# Side-chain edits to a minibinder against a Moraxella atlantae 2OG-Fe(II) oxygenase

This site on the 2OG-Fe(II) oxygenase from Moraxella atlantae poses a mixed chemical problem. A largely nonpolar helical surface, bordered by charged side chains, lies beside a β-strand whose backbone offers hydrogen bonds. A binder has to cover the nonpolar surface while accommodating the polar groups around it. The structures here are models, and every effect on binding is a prediction drawn from them.

Target sequence: MANDGFLLIDDCFAVPALHALQAESGFIDYRLANLTAGRHARDIRGDRIRWLDETCPYGLAYLRAIERLANWFNATLFTGIRHCEAHYACYPAGFGYQWHTDNPQGRDERVLSAVFYLNDDWHAADGGELVLIDAYGGTQTCQPQANRLLVFNSDLRHQVNTTQRTRYSIATWLRRDVAVV

Starting 70-residue minibinder: MKIIKLDDNEFLVIDGNGRVVIVDPDATPEQIEAVFQMYEDMEEFFPDDDDDDDEPRIPRIRTAPNIFRR

Modelled complex:
């Protein structure tokens, strides 16, 4: 049985942790996100990103904490999650991300997607919502407000509506090892 | 452990150590434990000051029951 749900957590971490992640997201250098396998263009994907590495110690602490979801998910659903990866993301005003899944055709190594949001005082007029289509065609909409963690099956279609102000987040994937094929 | 109904879709759960989380009816003990563990990991890493005891944030968990294909 595949995991078909999502998990939304507000006030996910204590304030010092949130502030540390917000500060780090503001100090790092971002570069344009590339699409591999022949896909490209900022009109499809408009974020700038920074993959977490040893120069992002606060983000790495966040990623270690997110591994708790992998342990829970593995024990419950036997999915074989072995690795977590993440990048900071920054969408400038006027940008979004068109409909996609986090597993392009023929890929299946990403099991769960998790997005941690970093934006204080987000209002409806700011746009930038993550819009997710469930398996029954229903629409789920998530504002990118600070201290919110959204977890969803990586096979679900989703988009980021055009943002009207700079939008910061940490995009996270819980992955299994490459399938035996 | 205490469970206090806040409304039709929200319950306050207080464990034996006084930790609190707000959950919906479909939250599982495993999800609650993962949320507590993540919170504790980050709190341990960022313990900068004992005076950050302003009103603590209470994590609020919303789940989606099986809403995928019929």
């Amino acid at each position: 049985m595949a995991n078909d749900g999502f998990l939304l957590i507000d006030d996910c971490f204590a304030v010092p942790a949130l502030h540390a992640l917000q500060a780090e997201s503001g100090f790092i250098d971002y570069r344009l996100a590339n699409l591999t396998a022949g896909r490209h263009a900022r009109d499809i994907r408009g974020d700038r990103i920074r993959w977490l590495d040893e120069t992002c110690p606060y983000g790495l602490a966040y990623l270690r904490a997110i591994e708790r979801l992998a342990n829970w998910f593995n024990a419950t659903l036997f999915t074989g999650i072995r690795h977590c990866e993440a990048h900071y993301a920054c969408y400038p005003a006027g940008f979004g991300y068109q409909w996609h899944t986090d597993n392009p055709q023929g890929r299946d190594e990403r099991v769960l997607s998790a997005v941690f949001y970093l934006n204080d005082d987000w209002h409806a007029a700011d746009g930038g919502e993550l819009v997710l289509i469930d398996a029954y065609g229903g629409t789920q909409t998530c504002q990118p407000q600070a201290n919110r963690l959204l977890v969803f099956n990586s096979d679900l279609r989703h988009q980021v509506n055009t943002t009207q102000r700079t939008r910061y987040s940490i995009a996270t994937w819980l992955r299994r090892d490459v399938a035996v094929v | 452990m205490k469970i206090i109904k806040l409304d039709d879709n929200e319950f306050l759960v207080i464990d034996g150590n006084g930790r609190v989380v707000i959950v919906d009816p479909d939250a599982t003990p495993e999800q609650i434990e993962a949320v507590f563990q993540m919170y504790e990991d980050m709190e341990e890493f960022f313990p900068d000051d004992d005076d950050d005891d302003d009103e603590p944030r209470i994590p609020r968990i919303r789940t989606a029951p099986n809403i995928f294909r019929r």

The starting binder lays its first helix across the target, with binder Met38 and Met42 in nonpolar surroundings and Phe46 just beyond the helix. Its fourth strand pairs with the target backbone at Leu8 and Asp10. Each trial is compared with the parent sequence, meaning the best design up to that point.

## 1. R57Q

R57Q, in a binder loop, makes the modelled interaction weaker. Arg57 lies against target Asp11, whereas Gln57 rests on target Ala14 and Val15. Giving up a positive charge beside an acidic residue may account for the loss. The starting design remains the parent sequence.

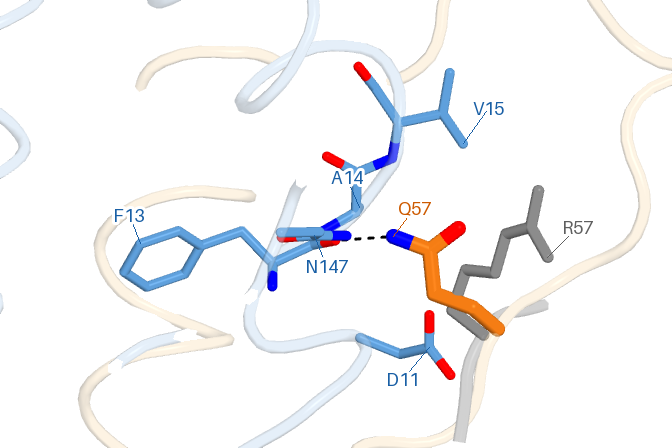
R57Q near target Asp11, Phe13, Ala14, Val15 and Asn147, with the old side chain gray, the new one orange and target residues blue. Throughout, dashed lines are the polar contacts of just the one model drawn; the description keeps to bonds found in a majority of the models.

## 2. E30R, I58F and R60L

With E30R, I58F and R60L together, the modelled interaction becomes much weaker. In the parent sequence, helix residue Glu30 touches target Trp72, loop residue Ile58 grazes target Asp10 and Asp11, and strand residue Arg60 forms a backbone hydrogen bond with target Asp10. The variant cannot be placed reliably, so the loss cannot be traced to any one edit.

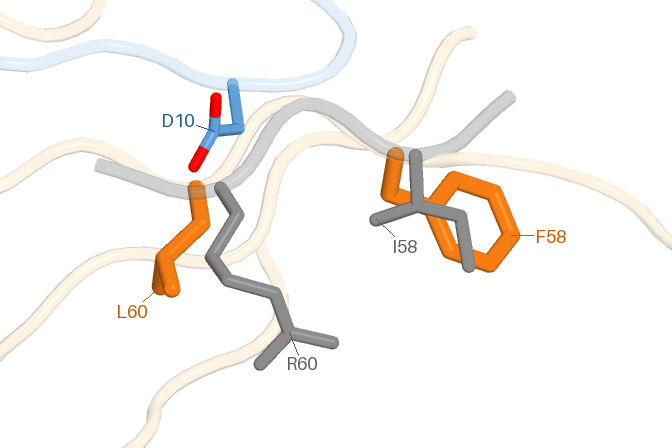
R60L and I58F, shown with target Asp10.

## 3. D48P, R57Q and A64S

The loop edits D48P, R57Q and A64S give a stronger modelled interaction. Pro48 brushes target Pro16, where Asp48 had no lasting contact. Gln57 now spans target Asp11, Phe13, Ala14 and Val15, while Ser64 only skims target Phe6, without the backbone hydrogen bond that Ala64 made. The pose shifts, and binder Gln31 reaches target Leu7.

Since R57Q alone is unfavorable, the gain appears to need one or both of its companions, perhaps through proline stiffening the loop. All three edits are carried forward.

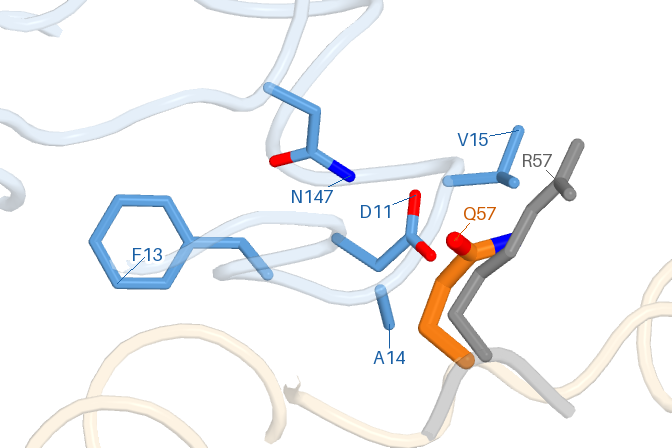
R57Q beside target Asp11, Phe13, Ala14, Val15 and Asn147.

## 4. Q37D

Q37D, in the binder helix, weakens the modelled interaction sharply. Gln37 rests against target Arg68, which the shorter Asp37 hardly reaches. Binder Met38 loses target Ile66 and Arg68 and gains Phe13, binder Tyr39 hydrogen-bonds to the backbone of target Cys12, and binder Gln31 leaves target Leu7. The helix seems to settle less favorably, and the edit is dropped.

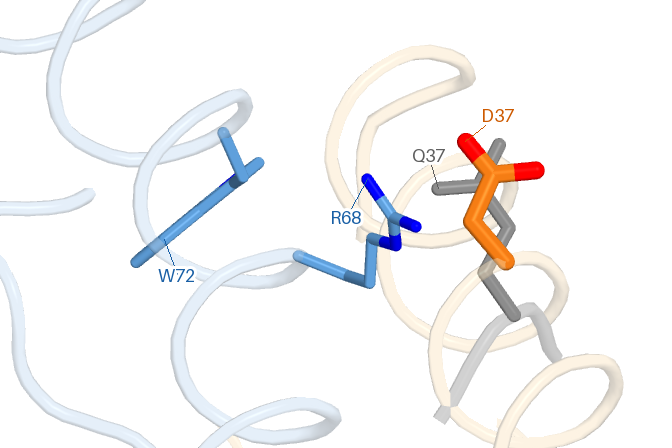
Q37D with target Arg68 and Trp72.

## 5. P56R

After the loop edit P56R, the modelled interaction is stronger. Neither proline nor arginine holds a contact with the target here. The neighboring binder Glu55, however, gains a backbone hydrogen bond to target Val15 and lies against target Pro16, while binder Gln57 releases target Ala14. Removing the proline ring plausibly frees the backbone to make this bond. P56R joins the parent sequence.

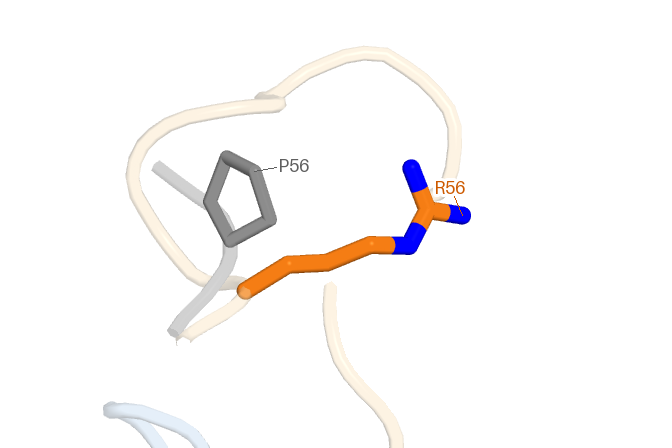
P56R, with no target residue close enough to be drawn.

## 6. Q57Y

Q57Y leaves the modelled interaction far weaker. Gln57 contacts target Asp11 and Phe13, whereas Tyr57 keeps Asp11 and trades Phe13 for Val15. Along the binder helix, Gln31, Gln37 and Met38 lose target Trp72, Arg68 and Ile66, respectively, although Glu30, Glu33 and Asp41 gain contacts. The bulky ring may be accommodated only by disturbing the wider interface. Glutamine is retained.

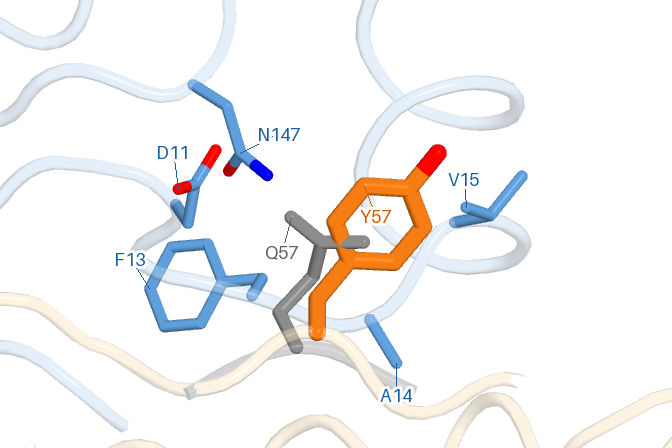
Q57Y among target Asp11, Phe13, Ala14, Val15 and Asn147.

## 7. Q37E

The modelled interaction with Q37E is weaker. Glu37 preserves the glutamine's contact with target Arg68 and adds packing and a hydrogen bond to target Trp72. Binder Ala34 also meets target Leu69, and binder Asp41 lies against target Arg68.

These gains do not explain the result. One possibility, consistent with Q37D, is that an acid here costs more to desolvate than it returns, since binder Asp41 already supplies a counter-charge for the arginine. Gln37 stays.

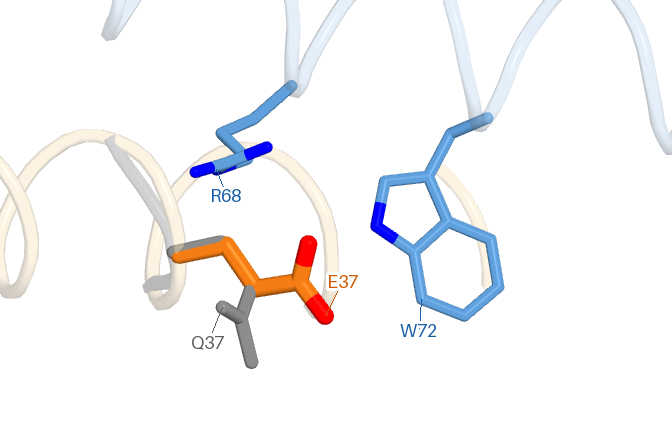
Q37E next to target Arg68 and Trp72.

## 8. R70P

R70P, at the binder's C-terminus, leaves the modelled interaction essentially unchanged. Neither residue engages the target consistently, which may be why losing the charge matters so little. The parent sequence keeps arginine.

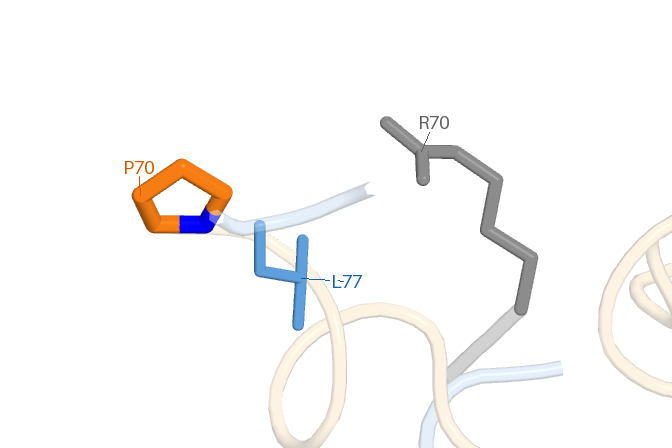
R70P and target Leu77, with the old binder laid onto the new pose.

## 9. Q37E, P47G and R70P

Combining Q37E, P47G and R70P weakens the modelled interaction. Glu37 again touches target Arg68 and hydrogen-bonds to Trp72. In the loop, Gly47 adds a faint contact with target Ala14 to the one Pro47 had with Pro16, and Pro70 stays clear of the target.

Binder Glu30, Glu33 and Ala34 gain contacts, but binder Gln31, Met38 and Met42 lose target Trp72, Leu69 and Leu21, respectively. Q37E is unfavorable alone, so the role of glycine is unresolved. None of the edits is kept.

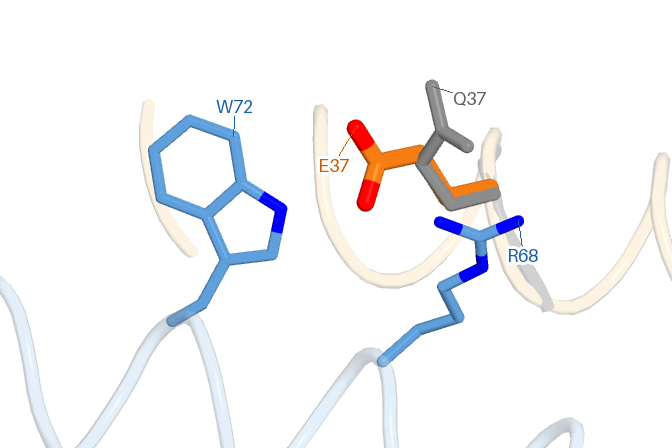
Q37E, drawn with target Arg68 and Trp72.

## 10. I67A

With I67A, in the binder's final loop, the modelled interaction stays about the same. Ile67 has no persistent contact in the parent sequence. Ala67 touches target Leu8, and binder Phe68 reaches target Thr141 and Cys142. The tail appears able to rearrange without a net benefit, and the edit is not adopted.

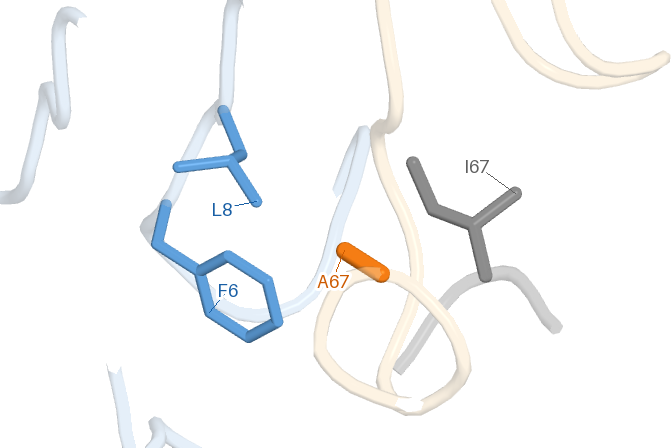
I67A near target Phe6 and Leu8, with the old binder laid onto the new pose.

## 11. V21A, Q37E and R70P

V21A, Q37E and R70P yield a weaker modelled interaction. Binder positions 21, in the third strand, and 70 remain out of contact with the target. Glu37 now forms a salt bridge with target Arg68 as well as the hydrogen bond to Trp72. Binder Tyr39 gains target Cys12, and binder Gln57 regains target Ala14.

Even with the salt bridge, a design carrying Glu37 falls short of the parent sequence, which is retained. Any separate effect of V21A is unknown.

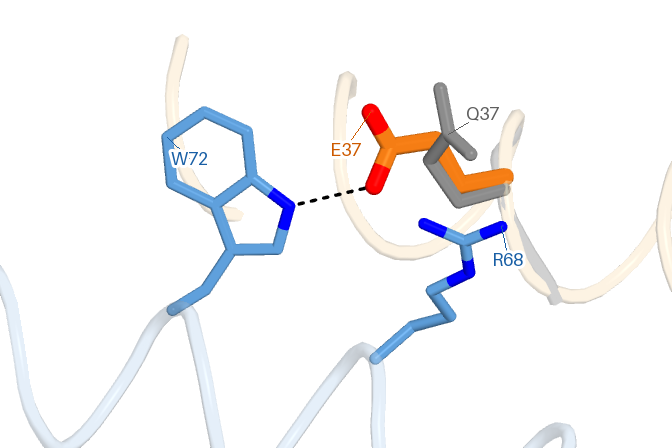
Q37E alongside target Arg68 and Trp72.

## 12. R62L

R62L, in the binder's fourth strand, makes the modelled interaction much weaker. Leu62 keeps both the backbone hydrogen bond and the packing that Arg62 has with target Leu8, and binder Ile67 gains a contact with the same residue. The contacts therefore offer no explanation. Arginine's charge or long reach may help this strongly acidic binder in ways they do not reveal. Arg62 stays.

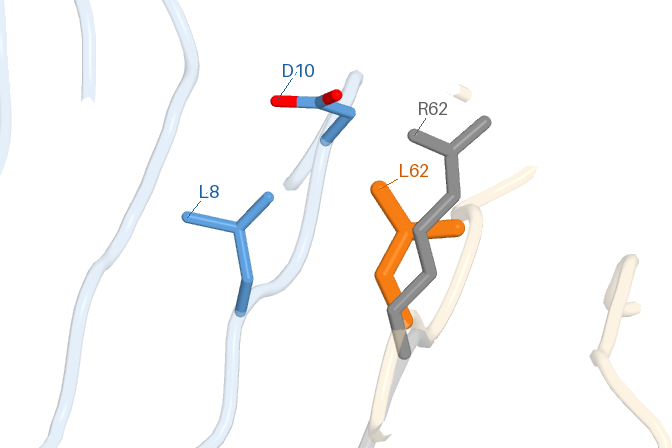
R62L with target Leu8 and Asp10.

## 13. M38Q, F45Y and Q57H

Under M38Q, F45Y and Q57H, the modelled interaction weakens greatly, and no dependable pose emerges. In the parent sequence, helix residue Met38 sits among target Ala65, Ile66, Arg68, Leu69 and Leu149. Binder Phe45 covers target Ala61, and binder Gln57 meets target Asp11 and Phe13. Burying a polar amide in place of Met38 is a plausible cause, but the edits are not separated. The set is discarded.

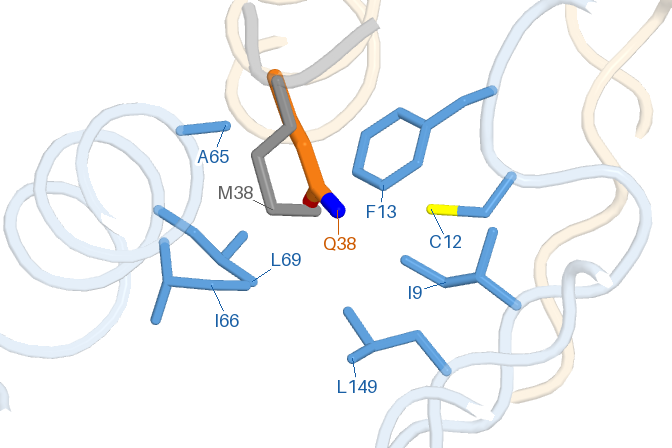
M38Q amid target Ile9, Cys12, Phe13, Ala65, Ile66, Leu69 and Leu149.

## 14. E30D

E30D makes little difference to the modelled interaction. Like Glu30, Asp30 lies against target Trp72, and it adds a hydrogen bond to target Thr76. This end of the binder helix seems to accept either acid, perhaps because a bond at the rim merely replaces one with water. Glu30 is retained.

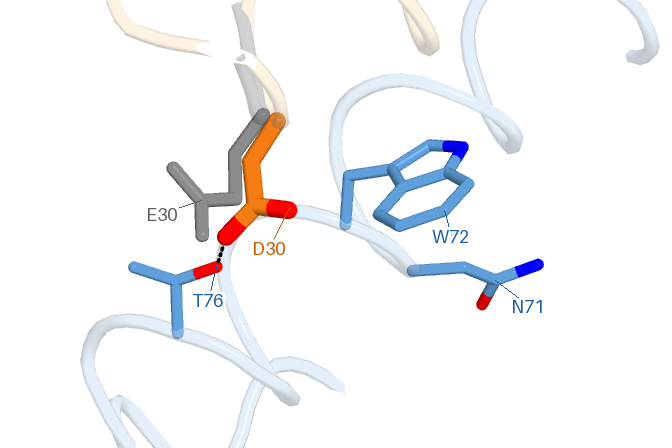
E30D near target Asn71, Trp72 and Thr76.

## 15. I61V

The strand edit I61V leaves the modelled interaction roughly level. Ile61 makes only light contact with target Leu7 and Leu8, while Val61 sits against target Leu7 and Ile9. Both side chains are nonpolar and β-branched, which suits a strand and may make them interchangeable here. The parent sequence is unchanged.

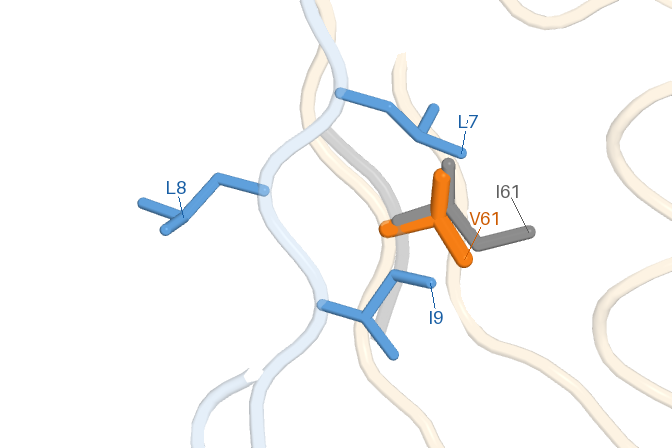
I61V beside target Leu7, Leu8 and Ile9.

## 16. Q57R, P59E and R60Q

Q57R, P59E and R60Q produce a far weaker modelled interaction, with no trustworthy placement of the binder. In the parent sequence, binder Gln57 touches target Asp11 and Phe13, binder Pro59 skims target Ile9 through Cys12, and binder Arg60 pairs with the backbone of target Asp10. Adding an acid and removing Arg60 near two target aspartates could be unfavorable, although Arg57 restores a positive charge and no edit is isolated. All three are set aside.

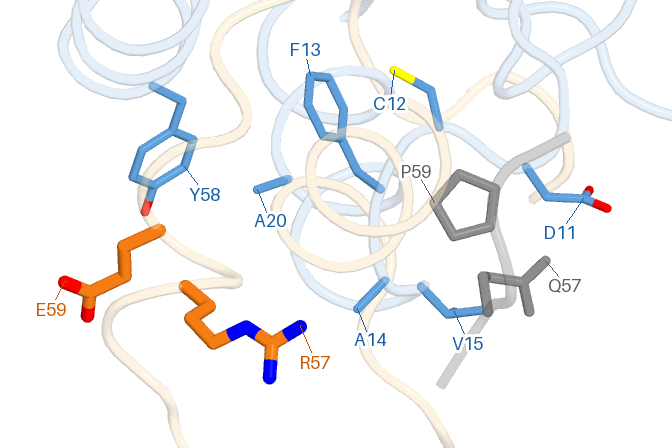
Q57R and P59E with target Asp11, Cys12, Phe13, Ala14, Val15, Ala20 and Tyr58, the variant laid onto the earlier design's pose.

## 17. E30A, A34V and M42E

The helix edits E30A, A34V and M42E weaken the modelled interaction severely and leave the pose undetermined. Before the edits, binder Glu30 touches target Trp72, and binder Ala34 grazes target Arg68 and Trp72. Binder Met42 is enclosed by target Phe13, Ala17, Leu21, Ala61, Tyr62 and Ala65. A carboxylate should be costly in that nonpolar pocket, though the other edits may contribute. None is carried forward.

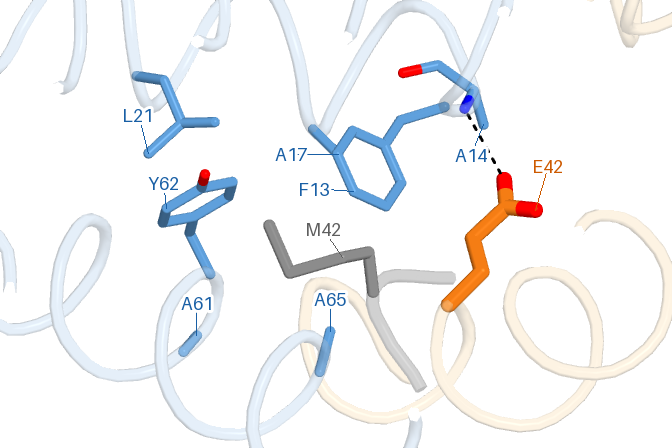
M42E within target Phe13, Ala14, Ala17, Leu21, Ala61, Tyr62 and Ala65.

## 18. F46W, I61M and N66F

With F46W, I61M and N66F, the modelled interaction is much weaker, and the complex cannot be modelled with confidence. In the parent sequence, binder Phe46 fits against target Pro16, Ala17, Ala20, Tyr58 and Ala61. Binder Ile61 lightly touches target Leu7 and Leu8, and binder Asn66 skims target Gly5 and Tyr136. Tryptophan may overfill its site, but the loss belongs to the set as a whole, which is dropped.

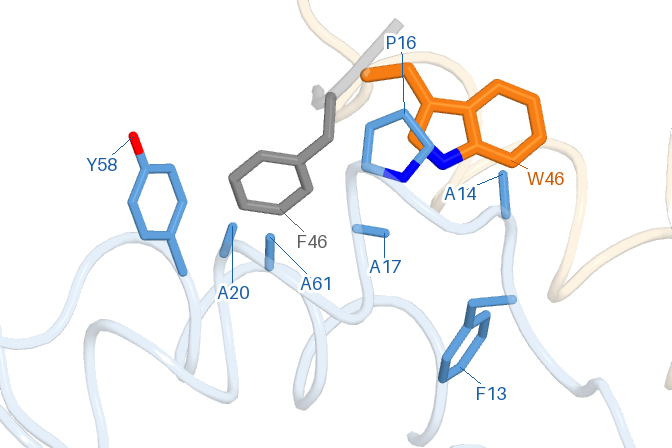
F46W among target Phe13, Ala14, Pro16, Ala17, Ala20, Tyr58 and Ala61.

## The resulting design

The best design comes from trial 5 and carries D48P, P56R, R57Q and A64S, all in loops. Its modelled interaction is stronger than that of the starting design, and its interface is predicted with confidence. In this model, binder Ser64 does form the backbone hydrogen bond to target Phe6.

Final sequence: MKIIKLDDNEFLVIDGNGRVVIVDPDATPEQIEAVFQMYEDMEEFFPPDDDDDDERQIPRIRTSPNIFRR

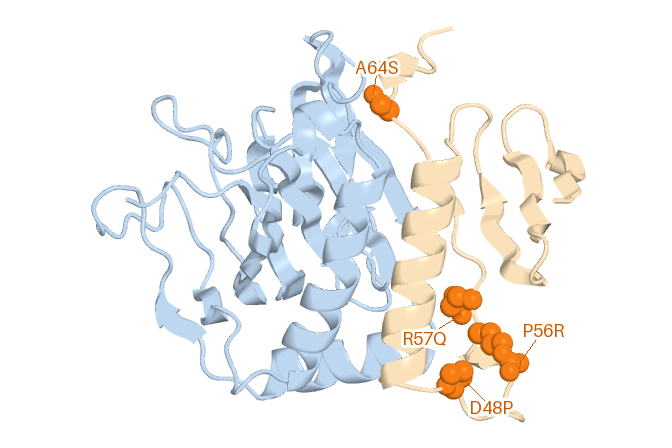
The whole final complex, with the target pale blue, the binder pale orange and the side chains that differ from the start as orange spheres.

## What the predictions favor

The predictions favor a nonpolar center built from binder Met38, Met42 and Phe46, flanked by Val35, Tyr39 and Phe45. Designs that put polar groups at 38 or 42, or a larger ring at 46, fare badly, though always with other edits present. Beside target Arg68, the preferred arrangement is a salt bridge from binder Asp41 and a neutral glutamine at 37. Both acids tried at 37 are unfavorable, even when they add contacts.

Backbone hydrogen bonds from binder positions 55, 60, 62 and 64 to target Val15, Asp10, Leu8 and Phe6 form the other part of the interface. Here the models prefer arginine to proline at 56 and to leucine at 62. Glutamine suits 57 in the edited loop, though not as a lone edit to the start, and tyrosine there is best avoided. Binder positions 30, 61, 67 and 70 tolerate the single edits tried, with no predicted gain.